Researcher: The target is a DUF1476 domain-containing protein from Phycisphaerae: MSESGFERREEGFEAKFHAEGDQKFRLEMRRDKLFAQWVSGQLELSGEDAEAYAKTVIRADLQEPGDQDVIAKVQADLAAKGIEISAAELQEELDLCAEDAAAENG

The starting nanobody, numbered sequentially like the target, is: QVQLQESGGGLVQAGGSLRLSCVASGRLDPDSLMVWFRQAPGKERKFVAAIDNVVTSYAESVKGRFTISRDNAKNTVHLQMNSLKPEDTAVYYCHSLDLPNNRDYWGKGTQVTVSS

Predicted structure:
Amino acid sequence: MSESGFERREEGFEAKFHAEGDQKFRLEMRRDKLFAQWVSGQLELSGEDAEAYAKTVIRADLQEPGDQDVIAKVQADLAAKGIEISAAELQEELDLCAEDAAAENG
Amino acid sequence: QVQLQESGGGLVQAGGSLRLSCVASGRLDPDSLMVWFRQAPGKERKFVAAIDNVVTSYAESVKGRFTISRDNAKNTVHLQMNSLKPEDTAVYYCHSLDLPNNRDYWGKGTQVTVSS
Repeated sequence: MSESGFERREEGFEAKFHAEGDQKFRLEMRRDKLFAQWVSGQLELSGEDAEAYAKTVIRADLQEPGDQDVIAKVQADLAAKGIEISAAELQEELDLCAEDAAAENG
Repeated sequence: QVQLQESGGGLVQAGGSLRLSCVASGRLDPDSLMVWFRQAPGKERKFVAAIDNVVTSYAESVKGRFTISRDNAKNTVHLQMNSLKPEDTAVYYCHSLDLPNNRDYWGKGTQVTVSS
């Protein structure tokens, strides 16, 4: 027995401004995680090394608004391993990660 | 599954110090990213400091004045705030980011008020 059509989330209990800010932050962190996972694949990192790398991407994003610092950091990391991917291509992948993060519930 | 509770806020004169604590209930990965944010009235939430295992990061506005630390045995993160300025007045929030499980948690916040 389900109450699917009548089920209500308790969105009304959250303060509007806090819920919107928390959601924006959460989506941005999820985007950064997905992007870092993709980059880790290029760098042939796995396990704990890939997790540590993802934290470096997130830290870069925490410092300043905008995507340019994250793109520049990742590009430099890839270049250090001899992998050339343009800023435009990296931006495209980051945008795809943002779409994937937004598609997740919760 | 994880609840965060901040404490240690209060009213302090400019130039003074406060020490905030964030205690987690439930399991925290020792390598989770713990972050302090602050939010002044009418402003957006801003990053203050972050720590995972031993690596720390700070917002430029607090470097040299604030120190984040972590005591995994007590499941606690601290923020030592020295040389406080009225501009530091805000609600301070603790945040835990569990990347492997795609989960994050916020505390309720603790008020810090710095009088001039």

Modeller: All structures and changes in binding here are computed predictions, not measurements.

Researcher: With Val55→Gly and Ala59→Lys in CDR2, the nanobody binds about as well as before. True or false?

Modeller: False; predicted binding improves, making this the working design. Gly55 gives up valine's packing and backbone hydrogen bond with target Arg59, while binder Lys59 makes no steady contact. Elsewhere, binder Leu33 now packs against Arg59 and Asn53 hydrogen-bonds to target Lys55, though binder Asp29 nears the like-charged Glu51. The loop may settle better, but neither substitution can be credited alone.

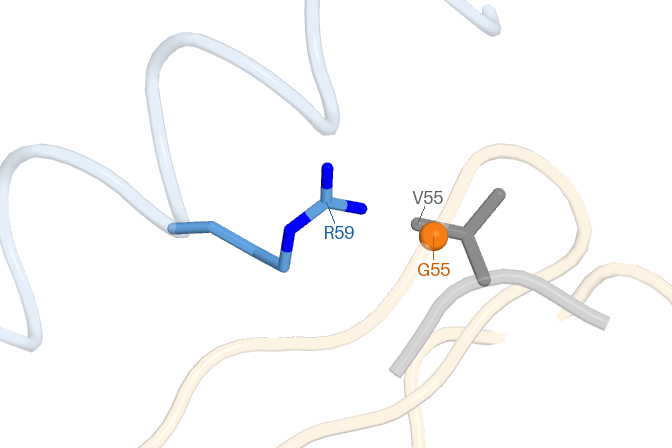
Val55→Gly beside Arg59, with the old side chain gray, the new one orange and target residues blue. The close-ups each come from a single predicted structure, whose polar contacts are dashed; the text goes by what most predictions agree on, which may be fewer bonds.

Researcher: Are Asn53→Tyr in CDR2 and Leu99→Thr in CDR3 tolerated without loss of affinity?

Modeller: No, predicted affinity falls sharply, and no reliable binding pose emerges. Asn53 hydrogen-bonds to target Lys55, while Leu99 rests against Lys33 and Ile58 and bonds to Lys33 through its backbone. Tyrosine may be too bulky, or threonine too short.

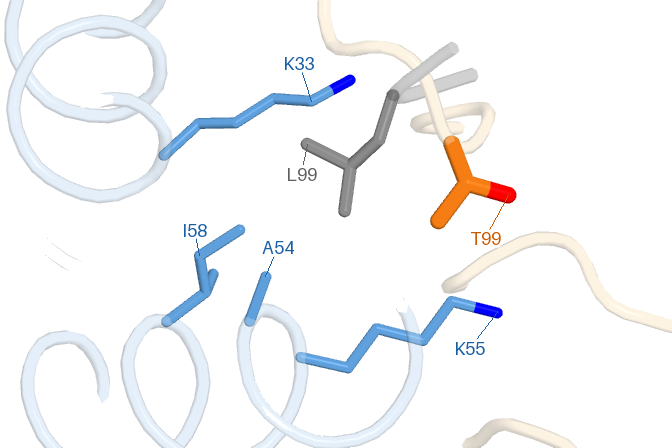
Leu99→Thr with target Lys33, Ala54, Lys55 and Ile58.

Researcher: True or false: Asp52→Pro in CDR2 with Leu97→Phe in CDR3 binds less tightly than the working design.

Modeller: True, far less tightly in the prediction, with no trustworthy pose. Proline removes Asp52's salt bridge to target Arg59 and may distort the loop. Phenylalanine enlarges a side chain lying against target Ile58, but its own effect cannot be separated.

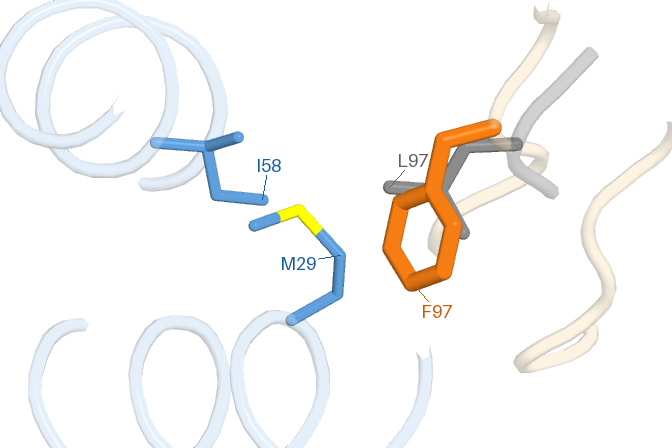
Leu97→Phe with target Met29 and Ile58.

Researcher: Is binding gained or reduced with Ser32→Phe in CDR1 and Asn102→Ser in CDR3?

Modeller: Reduced, as modelled. Neither residue at 32 touches the target steadily, and Ser102 keeps asparagine's hydrogen bond to target Lys33. Binder Tyr58 loses a backbone hydrogen bond to Gln63 while Pro100 gains one to Lys33, so the contacts offer no clear explanation.

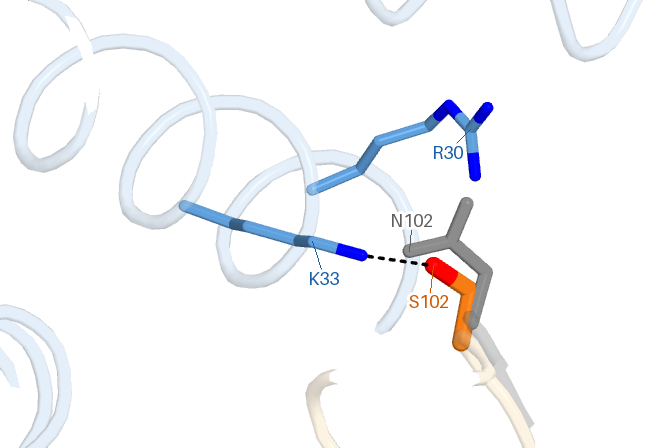
Asn102→Ser with target Arg30 and Lys33.

Researcher: Can I order Asp104→Gly in CDR3 without worrying about losing binding?

Modeller: No, binding is expected to drop. Aspartate only grazes target Arg26, and glycine grazes Arg26 and Asp22. Farther away, binder Asp31 loses its backbone hydrogen bond to Lys55 and Leu33 leaves Ile58. Perhaps flexible glycine loosens CDR3 and unsettles the wider fit.

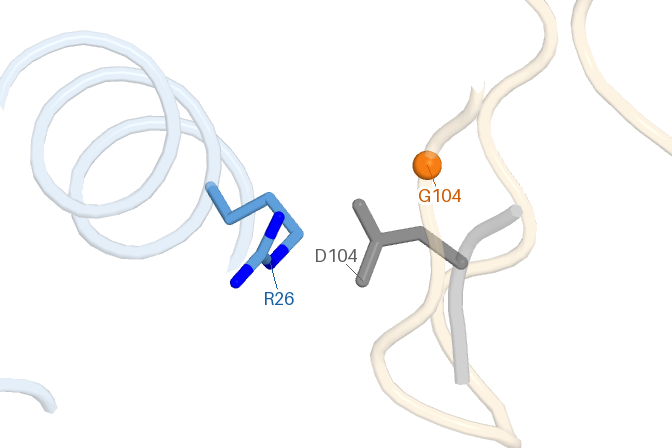
Asp104→Gly beside target Arg26.

Researcher: Does Pro100→Arg in CDR3 lose or gain affinity?

Modeller: Neither, by the prediction, so proline stays. Arginine replaces packing against target Glu51 with a salt bridge. The cost of shedding water and ordering a long side chain may cancel that attraction.

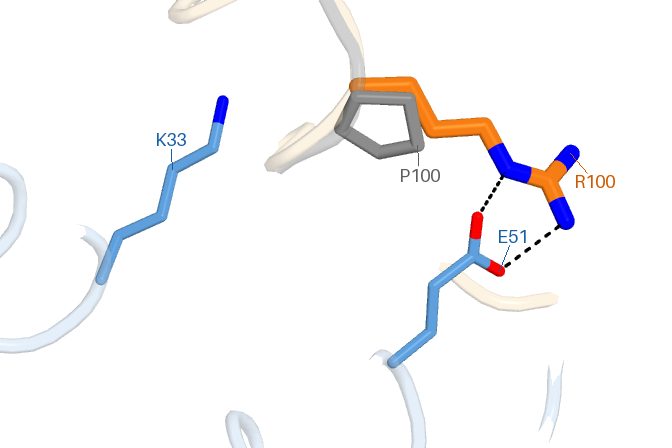
Pro100→Arg with target Lys33 and Glu51.

Researcher: The mutant with Pro100→Glu and Asn102→Asp binds about as well as the working design. True or false?

Modeller: True, predicted binding is about equal, and neither is kept. Glu100 puts a negative charge near target Glu51, where proline packed. Asp102 trades a hydrogen bond to Lys33 for salt bridges with Arg30 and Lys33. The effects might offset each other, or both be small.

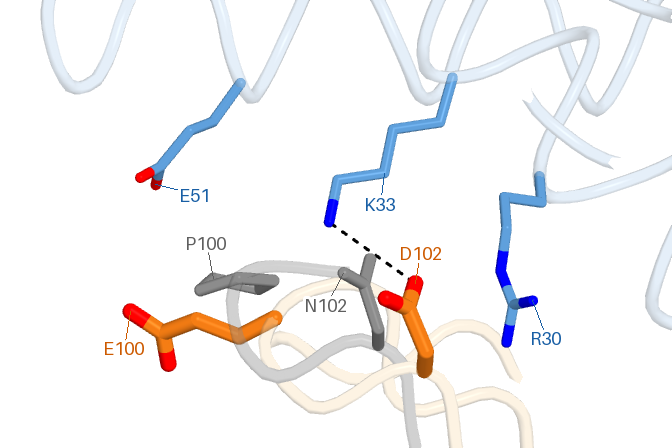
Pro100→Glu and Asn102→Asp with target Arg30, Lys33 and Glu51.

Researcher: Are Gly55→Ser and Thr56→Gly in CDR2 tolerated?

Modeller: No, computed affinity is lost. Both positions only skim target Arg59 beforehand, and Ser55 adds hydrogen bonding to it. However, binder Asn53 loses its bond to Lys55, Val54 leaves Ala52, and Ser57 stops packing against Arg59. Moving the glycine may reshape the loop at its neighbours' expense.

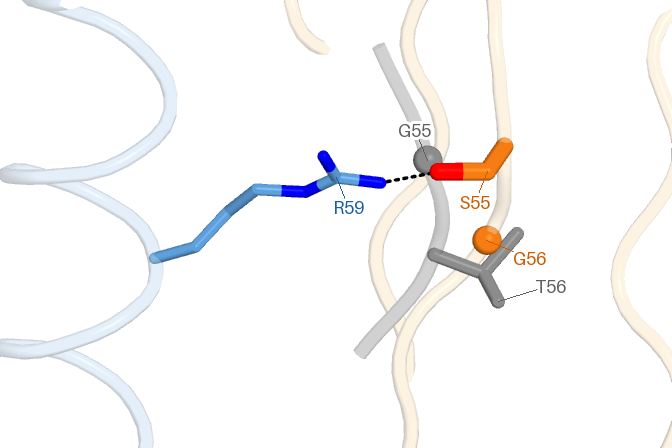
Gly55→Ser and Thr56→Gly beside target Arg59.

Researcher: True or false: Ser57→Leu in CDR2 with Leu97→Val binds less tightly.

Modeller: True, according to the prediction. Leu57 reaches target Leu62 but cannot make serine's hydrogen bond to Arg59. The shorter Val97 touches Met29 instead of Ile58, and binder Leu33 loses Ile58 and Arg59. Either the missing bond or the thinner cover over Ile58 could be responsible.

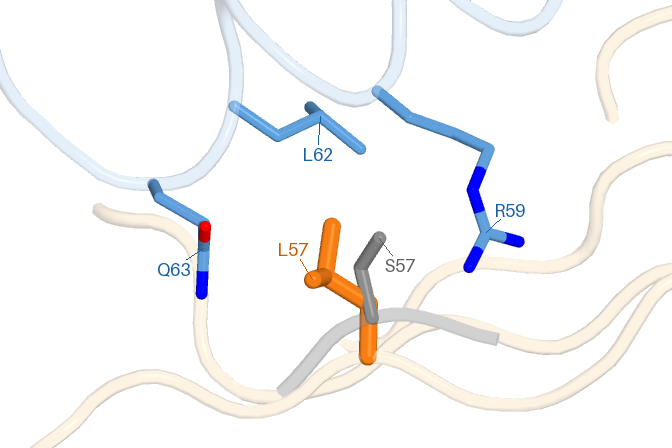
Ser57→Leu with target Arg59, Leu62 and Gln63.

Researcher: Is binding gained or reduced with Asn102→Ser and Asp104→Gly together?

Modeller: Greatly reduced, as modelled. The nanobody shifts on the target, and position 102 exchanges its hydrogen bond to Lys33 for a backbone bond to Arg26. Gly104, like aspartate, hardly meets Arg26, and binder Leu33 again loses Ile58 and Arg59. Serine may compound the harm that glycine does alone.

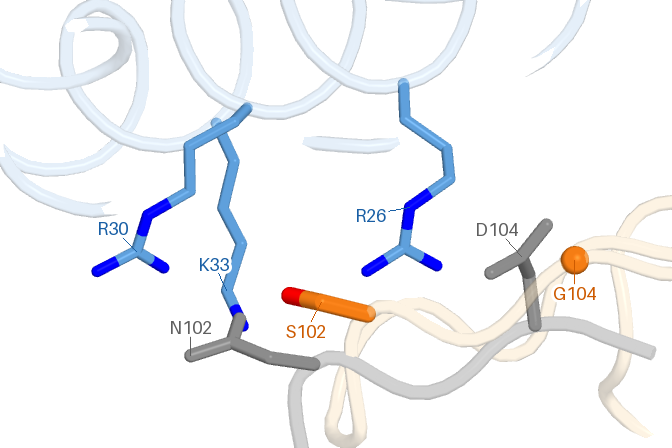
Asn102→Ser and Asp104→Gly with target Arg26, Arg30 and Lys33.

Researcher: Can I order Thr56→Ile with Asn102→Asp without risking binding?

Modeller: Yes, binding is predicted to improve, and both enter the working design. Asp102 turns the hydrogen bond with target Lys33 into a salt bridge, suiting this positive patch. Ile56, like threonine, only brushes Arg59, and binder Tyr58 loses its bond to Gln63. The charge pairing is suggestive, but the gain belongs to the two substitutions together.

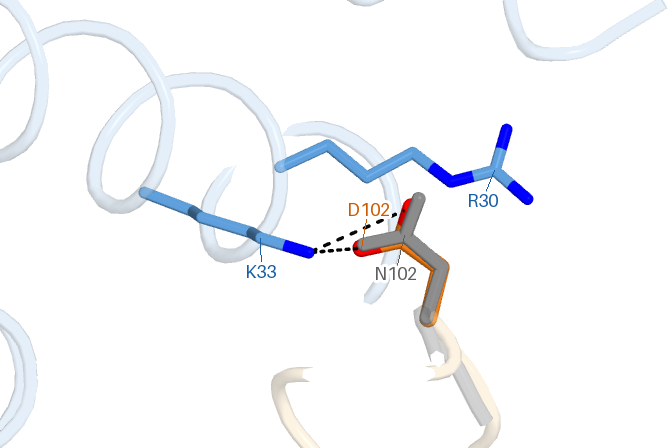
Asn102→Asp with target Arg30 and Lys33.

Researcher: Does Leu97→Tyr lose or gain affinity?

Modeller: It gains predicted affinity and is carried forward. Leucine by now scarcely reaches target Ile58, whereas tyrosine packs against both Met29 and Ile58, plausibly filling the space between these hydrophobic side chains. Binder Tyr58 regains its bond to Gln63 and Arg45 packs against Phe25, although His95 leaves Phe25 and Leu99 leaves Ile58. The earlier phenylalanine mutant also carried Pro52, so it was no fair test of a ring here.

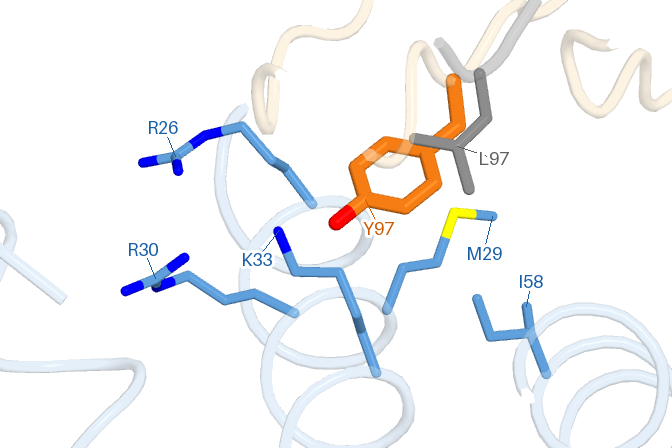
Leu97→Tyr with target Arg26, Met29, Arg30, Lys33 and Ile58.

Researcher: On this background, Asp104→Gly leaves binding about equal. True or false?

Modeller: False; modelled binding weakens. Aspartate now packs against target Arg26, and glycine has no lasting contact. Despite some new CDR3 contacts, binder Leu33, Phe37 and Arg45 lose Ile58, Leu62 and Phe25 respectively. Again, Asp104 seems to support the fit beyond its own neighbourhood.

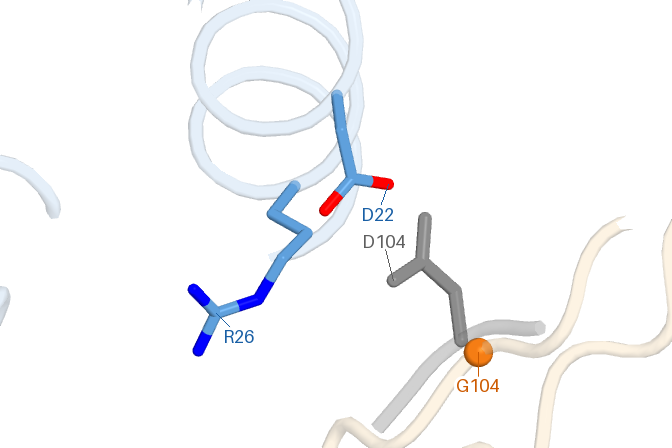
Asp104→Gly with target Asp22 and Arg26.

Researcher: Are Ser57→Arg and Tyr97→Val tolerated?

Modeller: No, computed affinity drops steeply, and the pose becomes uncertain. Arginine brings bulk and positive charge where serine hydrogen-bonds to target Arg59, while valine removes the ring spanning Met29 and Ile58. Either could be costly.

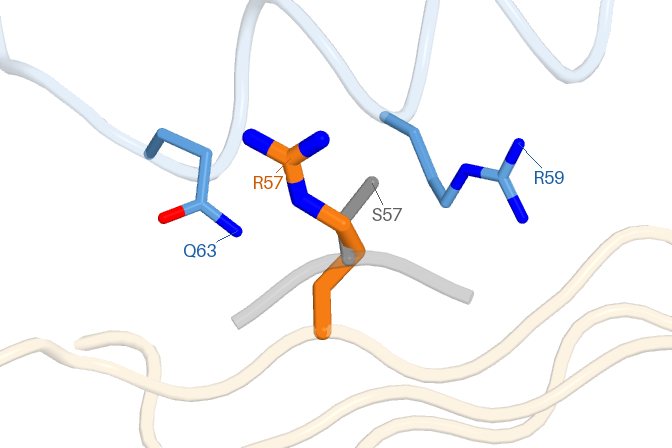
Ser57→Arg with target Arg59 and Gln63.

Researcher: True or false: the Asp52→Met mutant binds less tightly.

Modeller: True, and the predicted loss is large. Methionine packs against target Lys55 and Ile58 but gives up the salt bridge to Arg59. The pose moves, with binder Leu33 losing Ile58 and Arg59, and Val35 losing Leu62. This lone substitution suggests that Asp52 anchors the nanobody, which also fits the proline result.

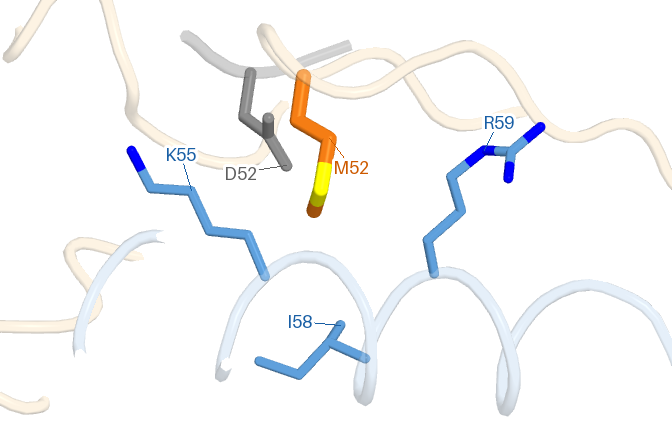
Asp52→Met with target Lys55, Ile58 and Arg59.

Researcher: Is binding gained or reduced by reverting with Asp102→Asn?

Modeller: Neither; predicted binding is about unchanged, so aspartate stays. Its salt bridge, now with target Arg30, gives way to hydrogen bonds with Arg30 and target Glu104, and packing against Arg30 remains. The charge therefore looks dispensable here. Ile56 may have contributed to the earlier gain, though its contacts do not show how.

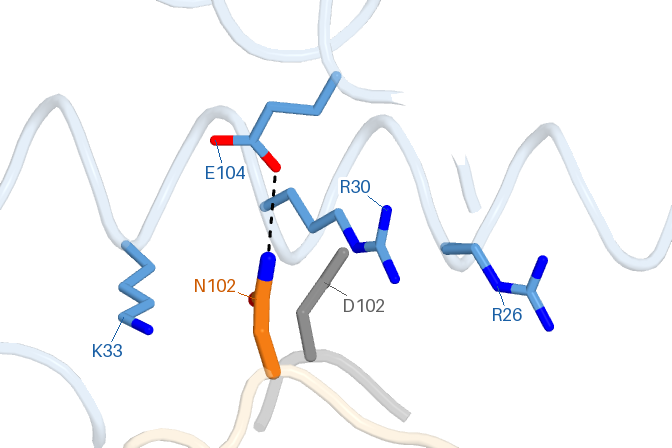
Asp102→Asn with target Arg26, Arg30, Lys33 and Glu104.

Researcher: Which design is best overall?

Modeller: The one carrying Val55→Gly, Thr56→Ile, Ala59→Lys, Leu97→Tyr and Asn102→Asp. It has a confidently modelled interface and is predicted to bind far better than the start: QVQLQESGGGLVQAGGSLRLSCVASGRLDPDSLMVWFRQAPGKERKFVAAIDNVGISYKESVKGRFTISRDNAKNTVHLQMNSLKPEDTAVYYCHSYDLPNDRDYWGKGTQVTVSS

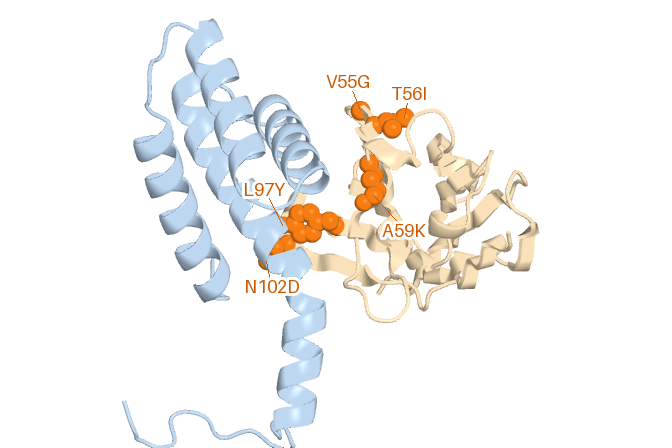
The final complex, with the target pale blue, the binder pale orange and side chains differing from the start as orange spheres.

Researcher: What does this target want from a binder?

Modeller: The predictions favor hydrophobic cover for its helical face: Tyr97 across target Met29 and Ile58, Leu33 on Ile58, and framework Phe37, Phe47 and Trp106 over Phe25 and Leu62. For the target's positive residues, they favor acidic or polar partners, above all Asp52 against Arg59, with Ser57 alongside, Asn53 at Lys55 and Asp104 by Arg26. Binder position 102 accepts aspartate or asparagine, while a salt bridge from position 100 brings no gain.

They argue against losing the acid at 52 or placing glycine at 104. More tentatively, because these changes come in pairs, they favor keeping Gly55, Ile56, Lys59 and Leu99, and avoiding bulk at 53 or 57 and a short side chain at 97.